Binder design against the pentacotripeptide-repeat region of a PRORP domain-containing protein

The target is the pentacotripeptide-repeat region of a PRORP domain-containing protein from Brassiceae.

Target sequence: MINGFAIHGLASDAVDCFCRMREVGVKPSDVAYINLLTACSHVGMVEEGRKYFSQMVNVDGLKPRIEQYGCMVDLLGRSGLLEEAEQFIHNMHDARKRGDGETCG

Starting binder sequence: MKKKKKKKKKKKKKKKKKKIAKRILKIYEIIFDEIIERIQKVIKNPPGYSSREKLKRLLSLLSMFKGQRNRLKRVLKKLLKQQ

A model of the two together, with the target as the first chain:
Amino acid sequence: MINGFAIHGLASDAVDCFCRMREVGVKPSDVAYINLLTACSHVGMVEEGRKYFSQMVNVDGLKPRIEQYGCMVDLLGRSGLLEEAEQFIHNMHDARKRGDGETCG
Amino acid sequence: MKKKKKKKKKKKKKKKKKKIAKRILKIYEIIFDEIIERIQKVIKNPPGYSSREKLKRLLSLLSMFKGQRNRLKRVLKKLLKQQ
Repeated sequence: MINGFAIHGLASDAVDCFCRMREVGVKPSDVAYINLLTACSHVGMVEEGRKYFSQMVNVDGLKPRIEQYGCMVDLLGRSGLLEEAEQFIHNMHDARKRGDGETCG
Repeated sequence: MKKKKKKKKKKKKKKKKKKIAKRILKIYEIIFDEIIERIQKVIKNPPGYSSREKLKRLLSLLSMFKGQRNRLKRVLKKLLKQQ
């Protein structure tokens, strides 16, 4: 009865839009994932956020940029999952040092 | 006494959480400040081929990162003040 997550509203709209994009065959961009992960952070959808981040890397083959790492750290940090948030911060720090995923040209 | 062992375990867990929070504040705040500063620099002096859509996206990202930094900083500082 009581689900601790506010699944309806903006997060549900973002998920529906994302699913529709995949159904039509449109490849999701890094911006699409930023929007999706931001929605997850808004409502505290930790498990969904983890799944979408993994999907971005493993299914769509996108290399995470500082923007997506920032969304995950915000989601996890606000949810009190500090050990996991720290892991994403280390990856964010490494990506920044290499210059990967920052602005192209 | 088993009461002592349980109290020690709880204190150890709280100490670990504070330790992680201190590390996060030290590194994460610096990274966010640098990201925000970089975005502001591009907005102030955009490349010659920058489009209106790219500038709108950068402004949105700036707002997002500022909000994330302020919220996380507040949460972590509150955690560190608690006993």

All structures and binding outcomes described here are computed predictions, and none comes from an experiment.

1. The binder replacement I31L decreases predicted affinity relative to the starting sequence, which remains the parent sequence. I31, in the binder's first helix, rests against target M92 and H93, whereas the leucine design cannot be placed reliably on the target. The two side chains are equal in size and both hydrophobic, so the position of the branch may be what matters.

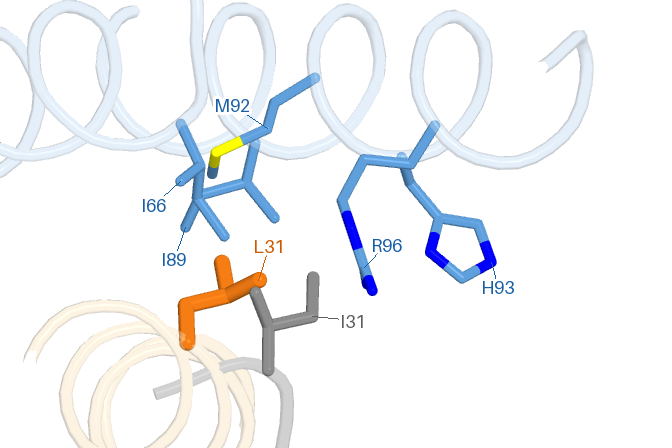
I31L beside target I66, I89, M92, H93 and R96, with the old side chain in gray, the new one in orange and target residues in blue. These views use one predicted model apiece and draw its polar contacts as dashes; some don't hold up in repeat predictions, and the text doesn't count them.

2. With I20M, also in the first helix, the design is a poorer predicted binder. The isoleucine lies against target L82, E83 and E86, and no dependable binding mode emerges with methionine. A longer, more flexible side chain may fit this patch less well than a compact, branched one.

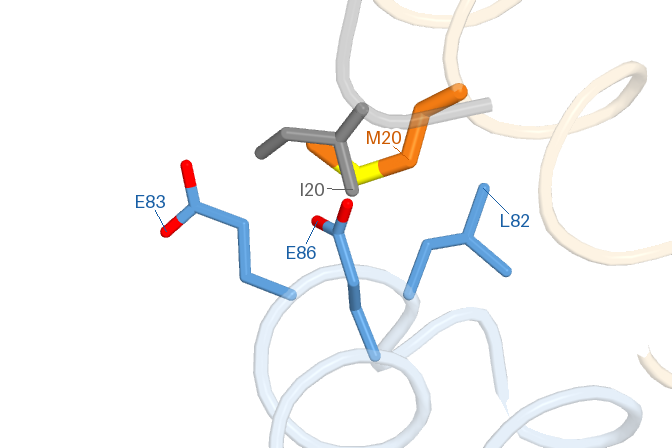
I20M with target L82, E83 and E86.

3. Predicted affinity decreases with I24H. In the parent sequence, this first-helix isoleucine meets target L82, E86 and I89. The new contacts are uncertain, but a polar histidine ring is plausibly a poor partner for the target's leucine and isoleucine.

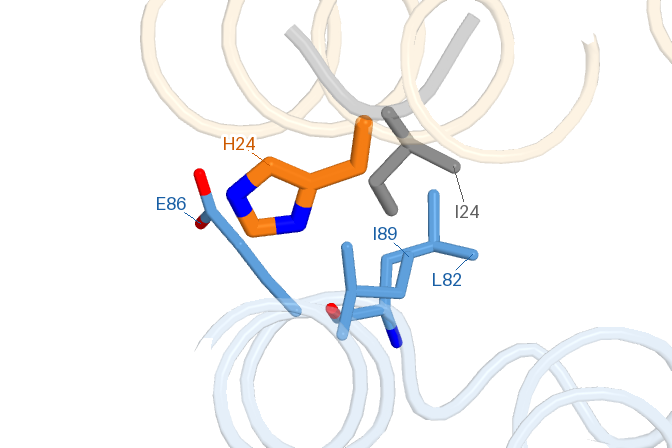
I24H laid onto the parent sequence's pose, with target L82, E86 and I89.

4. F65P/R71Q, in the second helix, gives a poorer predicted binder. Binder F65 contacts target I66 and E67, while binder R71 forms a salt bridge with target D74 and lies against the like-charged target R78. The new design has no well-defined position on the target. Proline may distort the helix and glutamine cannot form a salt bridge, but this design does not separate the two effects.

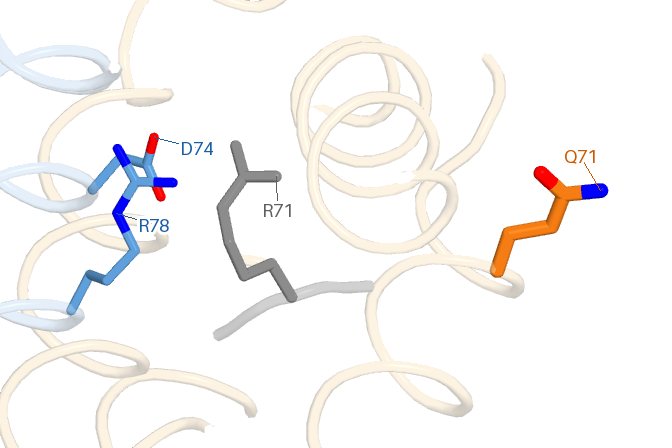
R71Q laid onto the parent sequence's pose, with target D74 and R78.

5. L72R/V75F decreases predicted affinity. Both second-helix positions face target G77, which L72 presses against and V75 only grazes. Glycine lets a neighboring helix come close, so two larger side chains could crowd this spot. The resulting complex is too uncertain to confirm that, and neither replacement can be blamed alone.

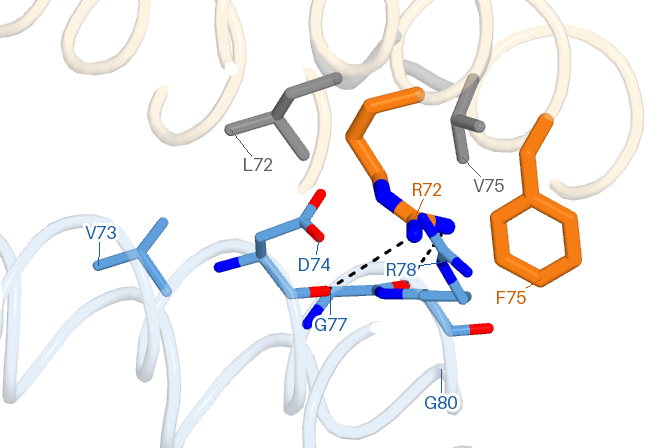
L72R/V75F with target V73, D74, G77, R78 and G80.

6. The L79M design is a poorer predicted binder than the parent sequence. Binder L79, near the end of the second helix, has only marginal contact with target L82, and the methionine design has no trustworthy placement. So slight a contact does not explain the loss.

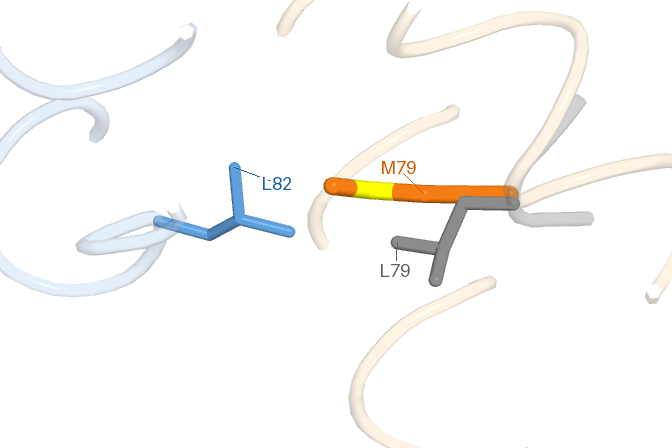
L79M with target L82.

7. R23N, in the first helix, decreases predicted affinity. The arginine forms a salt bridge with target E86, which the shorter, neutral asparagine cannot do. Losing that charge pair is a likely cause, although the new interface is unresolved.

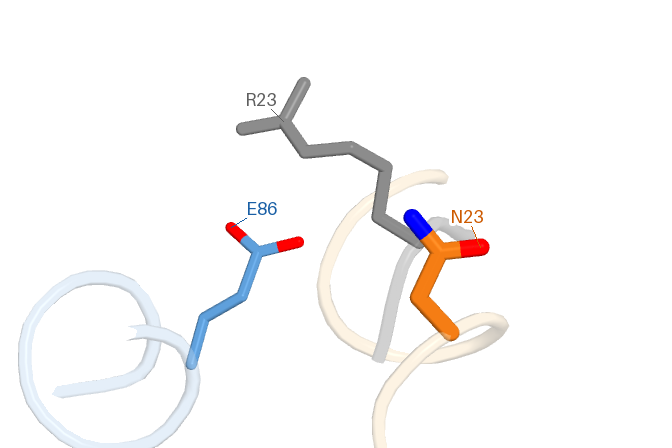
R23N with target E86.

8. F65N makes the design a poorer predicted binder. It removes the ring that lies against target I66 and E67, and the binding geometry becomes uncertain. Since position 65 now changes alone and without a proline, the result suggests that the large nonpolar side chain itself is useful.

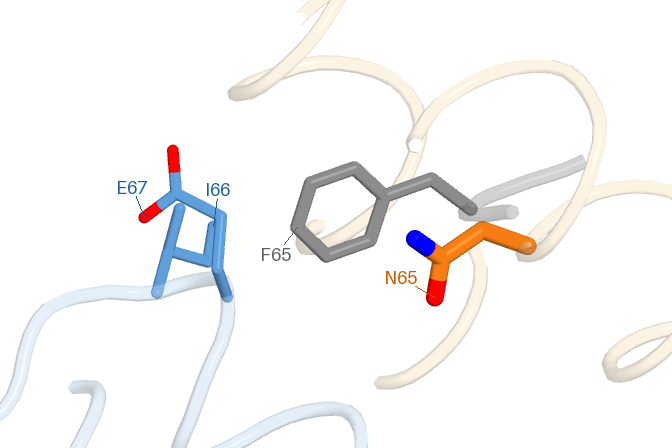
F65N with target I66 and E67.

9. With A21E, predicted affinity decreases. This first-helix alanine just brushes target L82, and no reliable contacts can be assigned to the glutamate. Either its added bulk or its charge could be unwelcome beside a hydrophobic target residue.

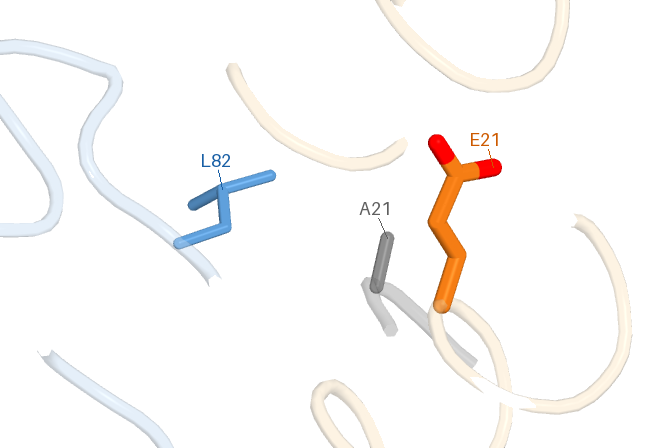
A21E with target L82.

10. A21R puts the opposite charge at the same position and also yields a poorer predicted binder. Alanine's light contact with target L82 again gives way to an uncertain complex. Because both charges lose, the trouble is probably a long, charged side chain of either sign.

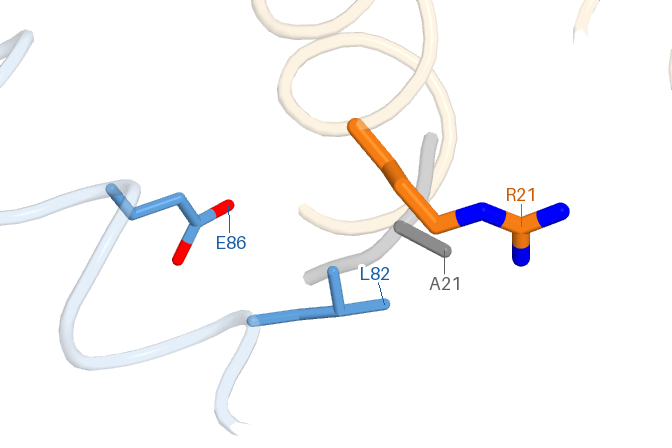
A21R with target L82 and E86.

11. Predicted affinity decreases with R71F. Phenylalanine removes the positive charge close to target R78, but it also gives up the salt bridge with target D74, and the design finds no convincing fit. At this stage, arginine seems to suit that charged patch better than a nonpolar ring does.

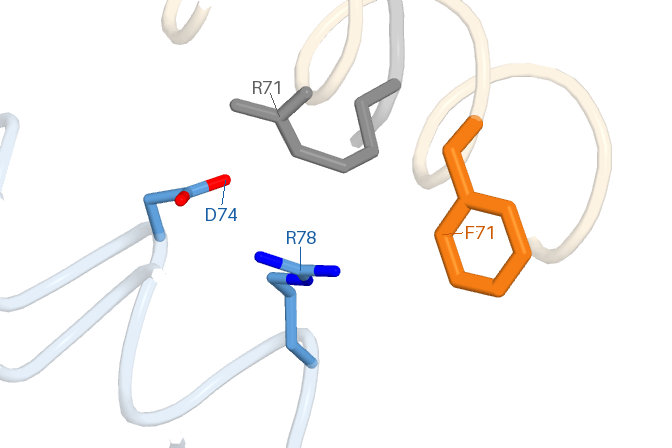
R71F with target D74 and R78.

12. R57H, in the second helix, increases predicted affinity. Histidine rests against target V31 just as arginine does, while elsewhere binder I20 loses its contact with target E86. These contacts do not explain the gain, though a compact, mostly neutral ring may sit more easily beside valine than a long, charged chain. R57H is carried forward in the parent sequence.

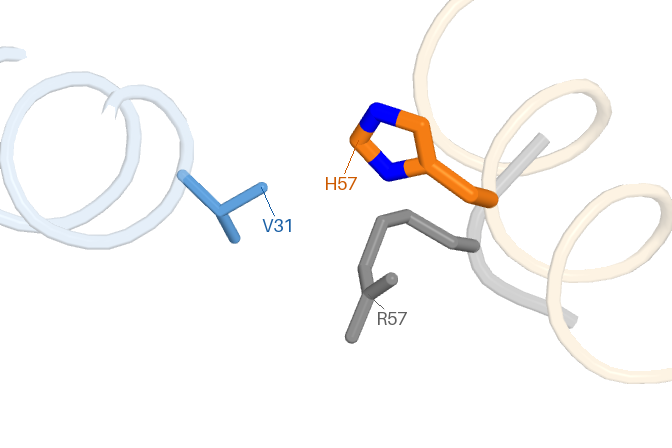
R57H with target V31.

13. K54D gives a far poorer predicted binder than the new parent sequence. The lysine, in the second helix, has no persistent contact with the target, and the aspartate design cannot be positioned with confidence, so contacts offer no explanation. Charge reversal could alter longer-range electrostatics, or aspartate could weaken the helix.

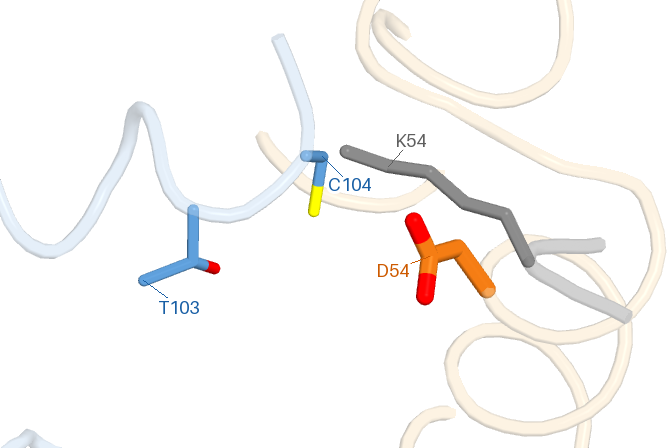
K54D laid onto the parent sequence's pose, with target T103 and C104.

14. With K54E/F65A, predicted affinity decreases sharply. Binder position 54 again becomes acidic, position 65 loses the ring that meets target I66 and E67, and the bound arrangement is uncertain. The result agrees with those for K54D and F65N, but each replacement's share is unknown.

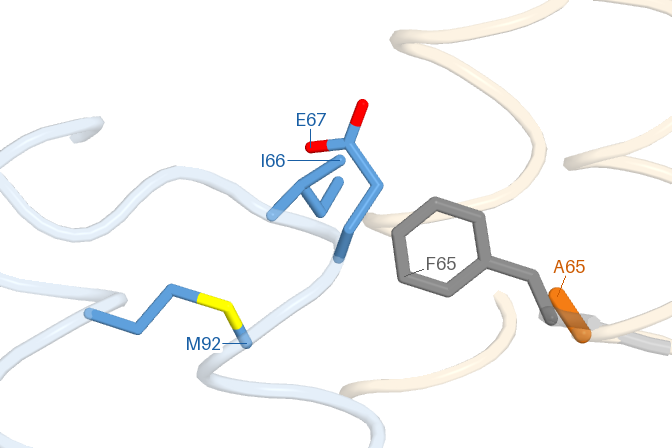
F65A with target I66, E67 and M92.

15. I27F, in the first helix, makes a far better predicted binder. Isoleucine reaches only target I89, whereas phenylalanine lies against I66, Y69, G70, V73, I89 and M92. The ring appears to fill a largely hydrophobic pocket between target helices.
The binder also shifts on the target. Its Y28 gains a hydrogen bond to the backbone of target G70, its I20 regains target E86, and its I24 trades target I89 for A85. Binder I31 and I35 lose target M92 and I66 respectively, both of which the new ring covers. I27F joins R57H in the parent sequence.

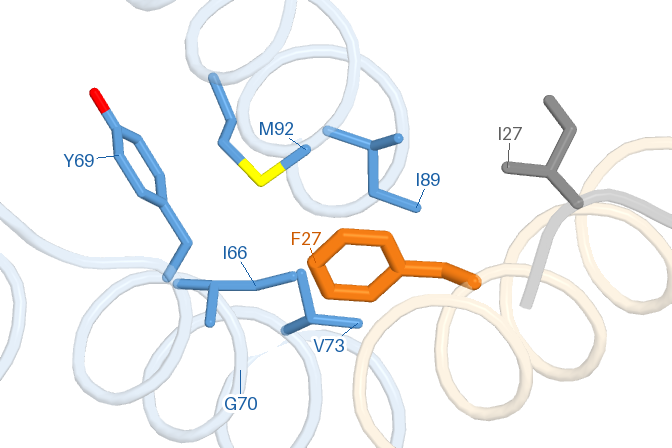
I27F with target I66, Y69, G70, V73, I89 and M92, the earlier binder laid onto the new pose.

16. L79M, tried now on the updated parent sequence, leaves predicted affinity about the same and is not kept. Leucine skims target G77 and G80, while methionine makes firmer contact with G80, to no evident benefit. The contrast with design 6 suggests that a replacement's effect depends on the rest of the interface.

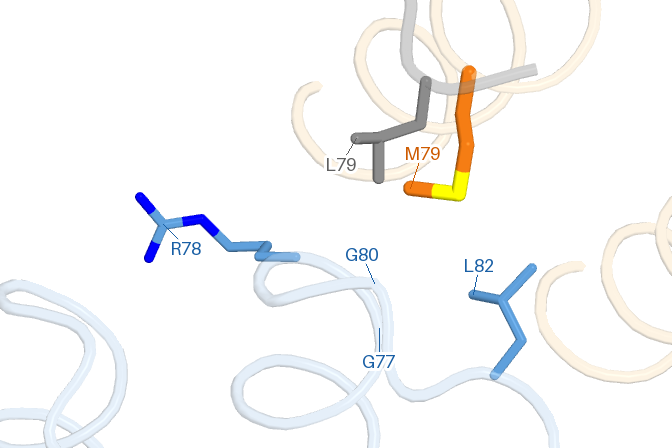
L79M with target G77, R78, G80 and L82.

17. Predicted affinity increases with K17L/L76F, one replacement in each helix. Leucine keeps the lysine's contact with target L82, and phenylalanine at 76 covers target G77 as well as L82. Elsewhere, binder Y28 gains contact with target V73, and binder L72 with target D74. A more hydrophobic enclosure around target L82 may account for the gain, though neither replacement is tested alone. Both enter the parent sequence.

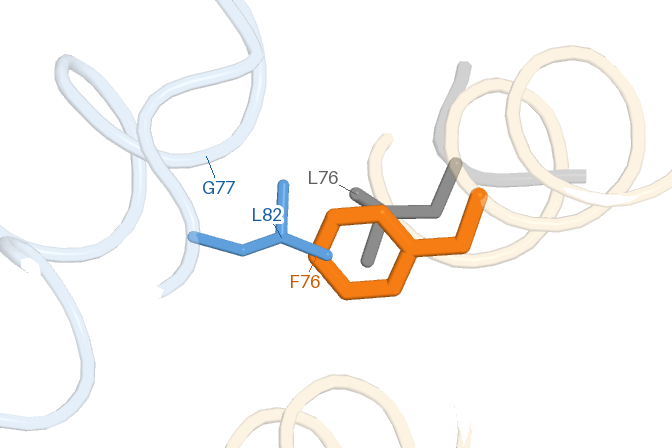
L76F with target G77 and L82.

18. The K13R design is neither a better nor a poorer predicted binder, and the parent sequence stands. The first-helix lysine has no lasting target contact, whereas arginine forms a salt bridge with target E83. A charge pair at the rim may add little because water competes for both partners.

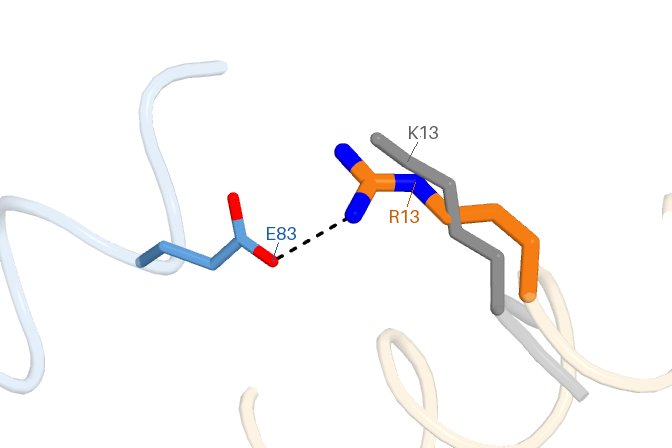
K13R with target E83.

19. With I30E, predicted affinity is essentially unchanged. The first-helix isoleucine lightly touches target I66 and H93, while glutamate forms a hydrogen bond to H93, and binder F27 loses contact with target G70. The gain and loss may offset each other. The replacement is not carried forward.

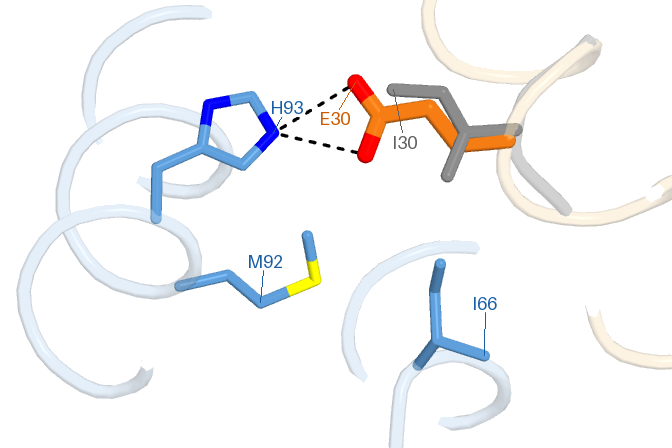
I30E with target I66, M92 and H93.

The best design overall is design 17, which carries K17L/I27F/R57H/L76F. It is a far better predicted binder than the starting sequence, and its interface is modelled with confidence.

Final binder sequence: MKKKKKKKKKKKKKKKLKKIAKRILKFYEIIFDEIIERIQKVIKNPPGYSSREKLKHLLSLLSMFKGQRNRLKRVFKKLLKQQ

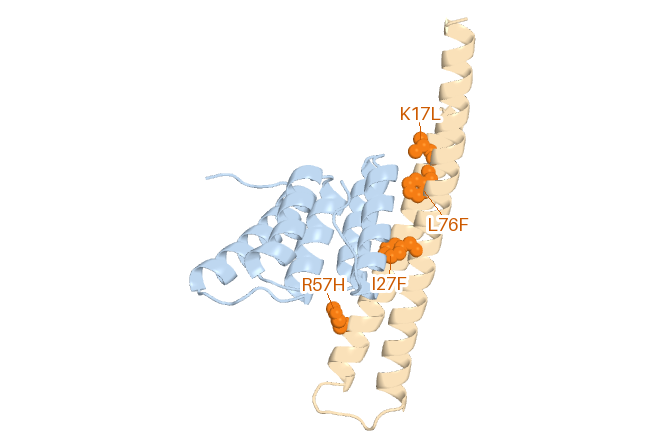
The whole final complex, with the target in pale blue, the binder in pale orange and the side chains of K17L/I27F/R57H/L76F as orange spheres.

Above all, the predictions favor phenylalanine at binder position 27, in the pocket lined by target I66, Y69, G70, V73, I89 and M92. Beside it, binder Y28 rests on target V73 and hydrogen bonds to the backbone of target G70 and D74. They also favor hydrophobic side chains around target L82, supplied by binder L17, I20, I24, F76 and L79, with L17 and F76 supported only as a pair. Along the second helix, the preferred residues are histidine at 57, against target V31, and a large nonpolar ring at 65, which ends up against target E67, G70 and C71.

Charged residues border this core. Binder R23 pairs with target E86 and appears worth keeping, and in the final model binder K16, E34 and R38 pair with target E83, R96 and E67 respectively. Arginine is preferred at binder position 71 in the early designs, although its salt bridge with target D74 is absent from the final model. Extra polar contacts from binder positions 13 and 30 bring no predicted gain.

The predictions argue against an acidic residue at binder position 54, long charged residues at 21, small or polar residues at 65, and enlarging 72 and 75 together opposite target G77. They also favor isoleucine at 20, 24 and 31 over the methionine, histidine and leucine tried there. All of these losses arise before I27F shifts the binder, so they are best read as cautions for any design built around that ring.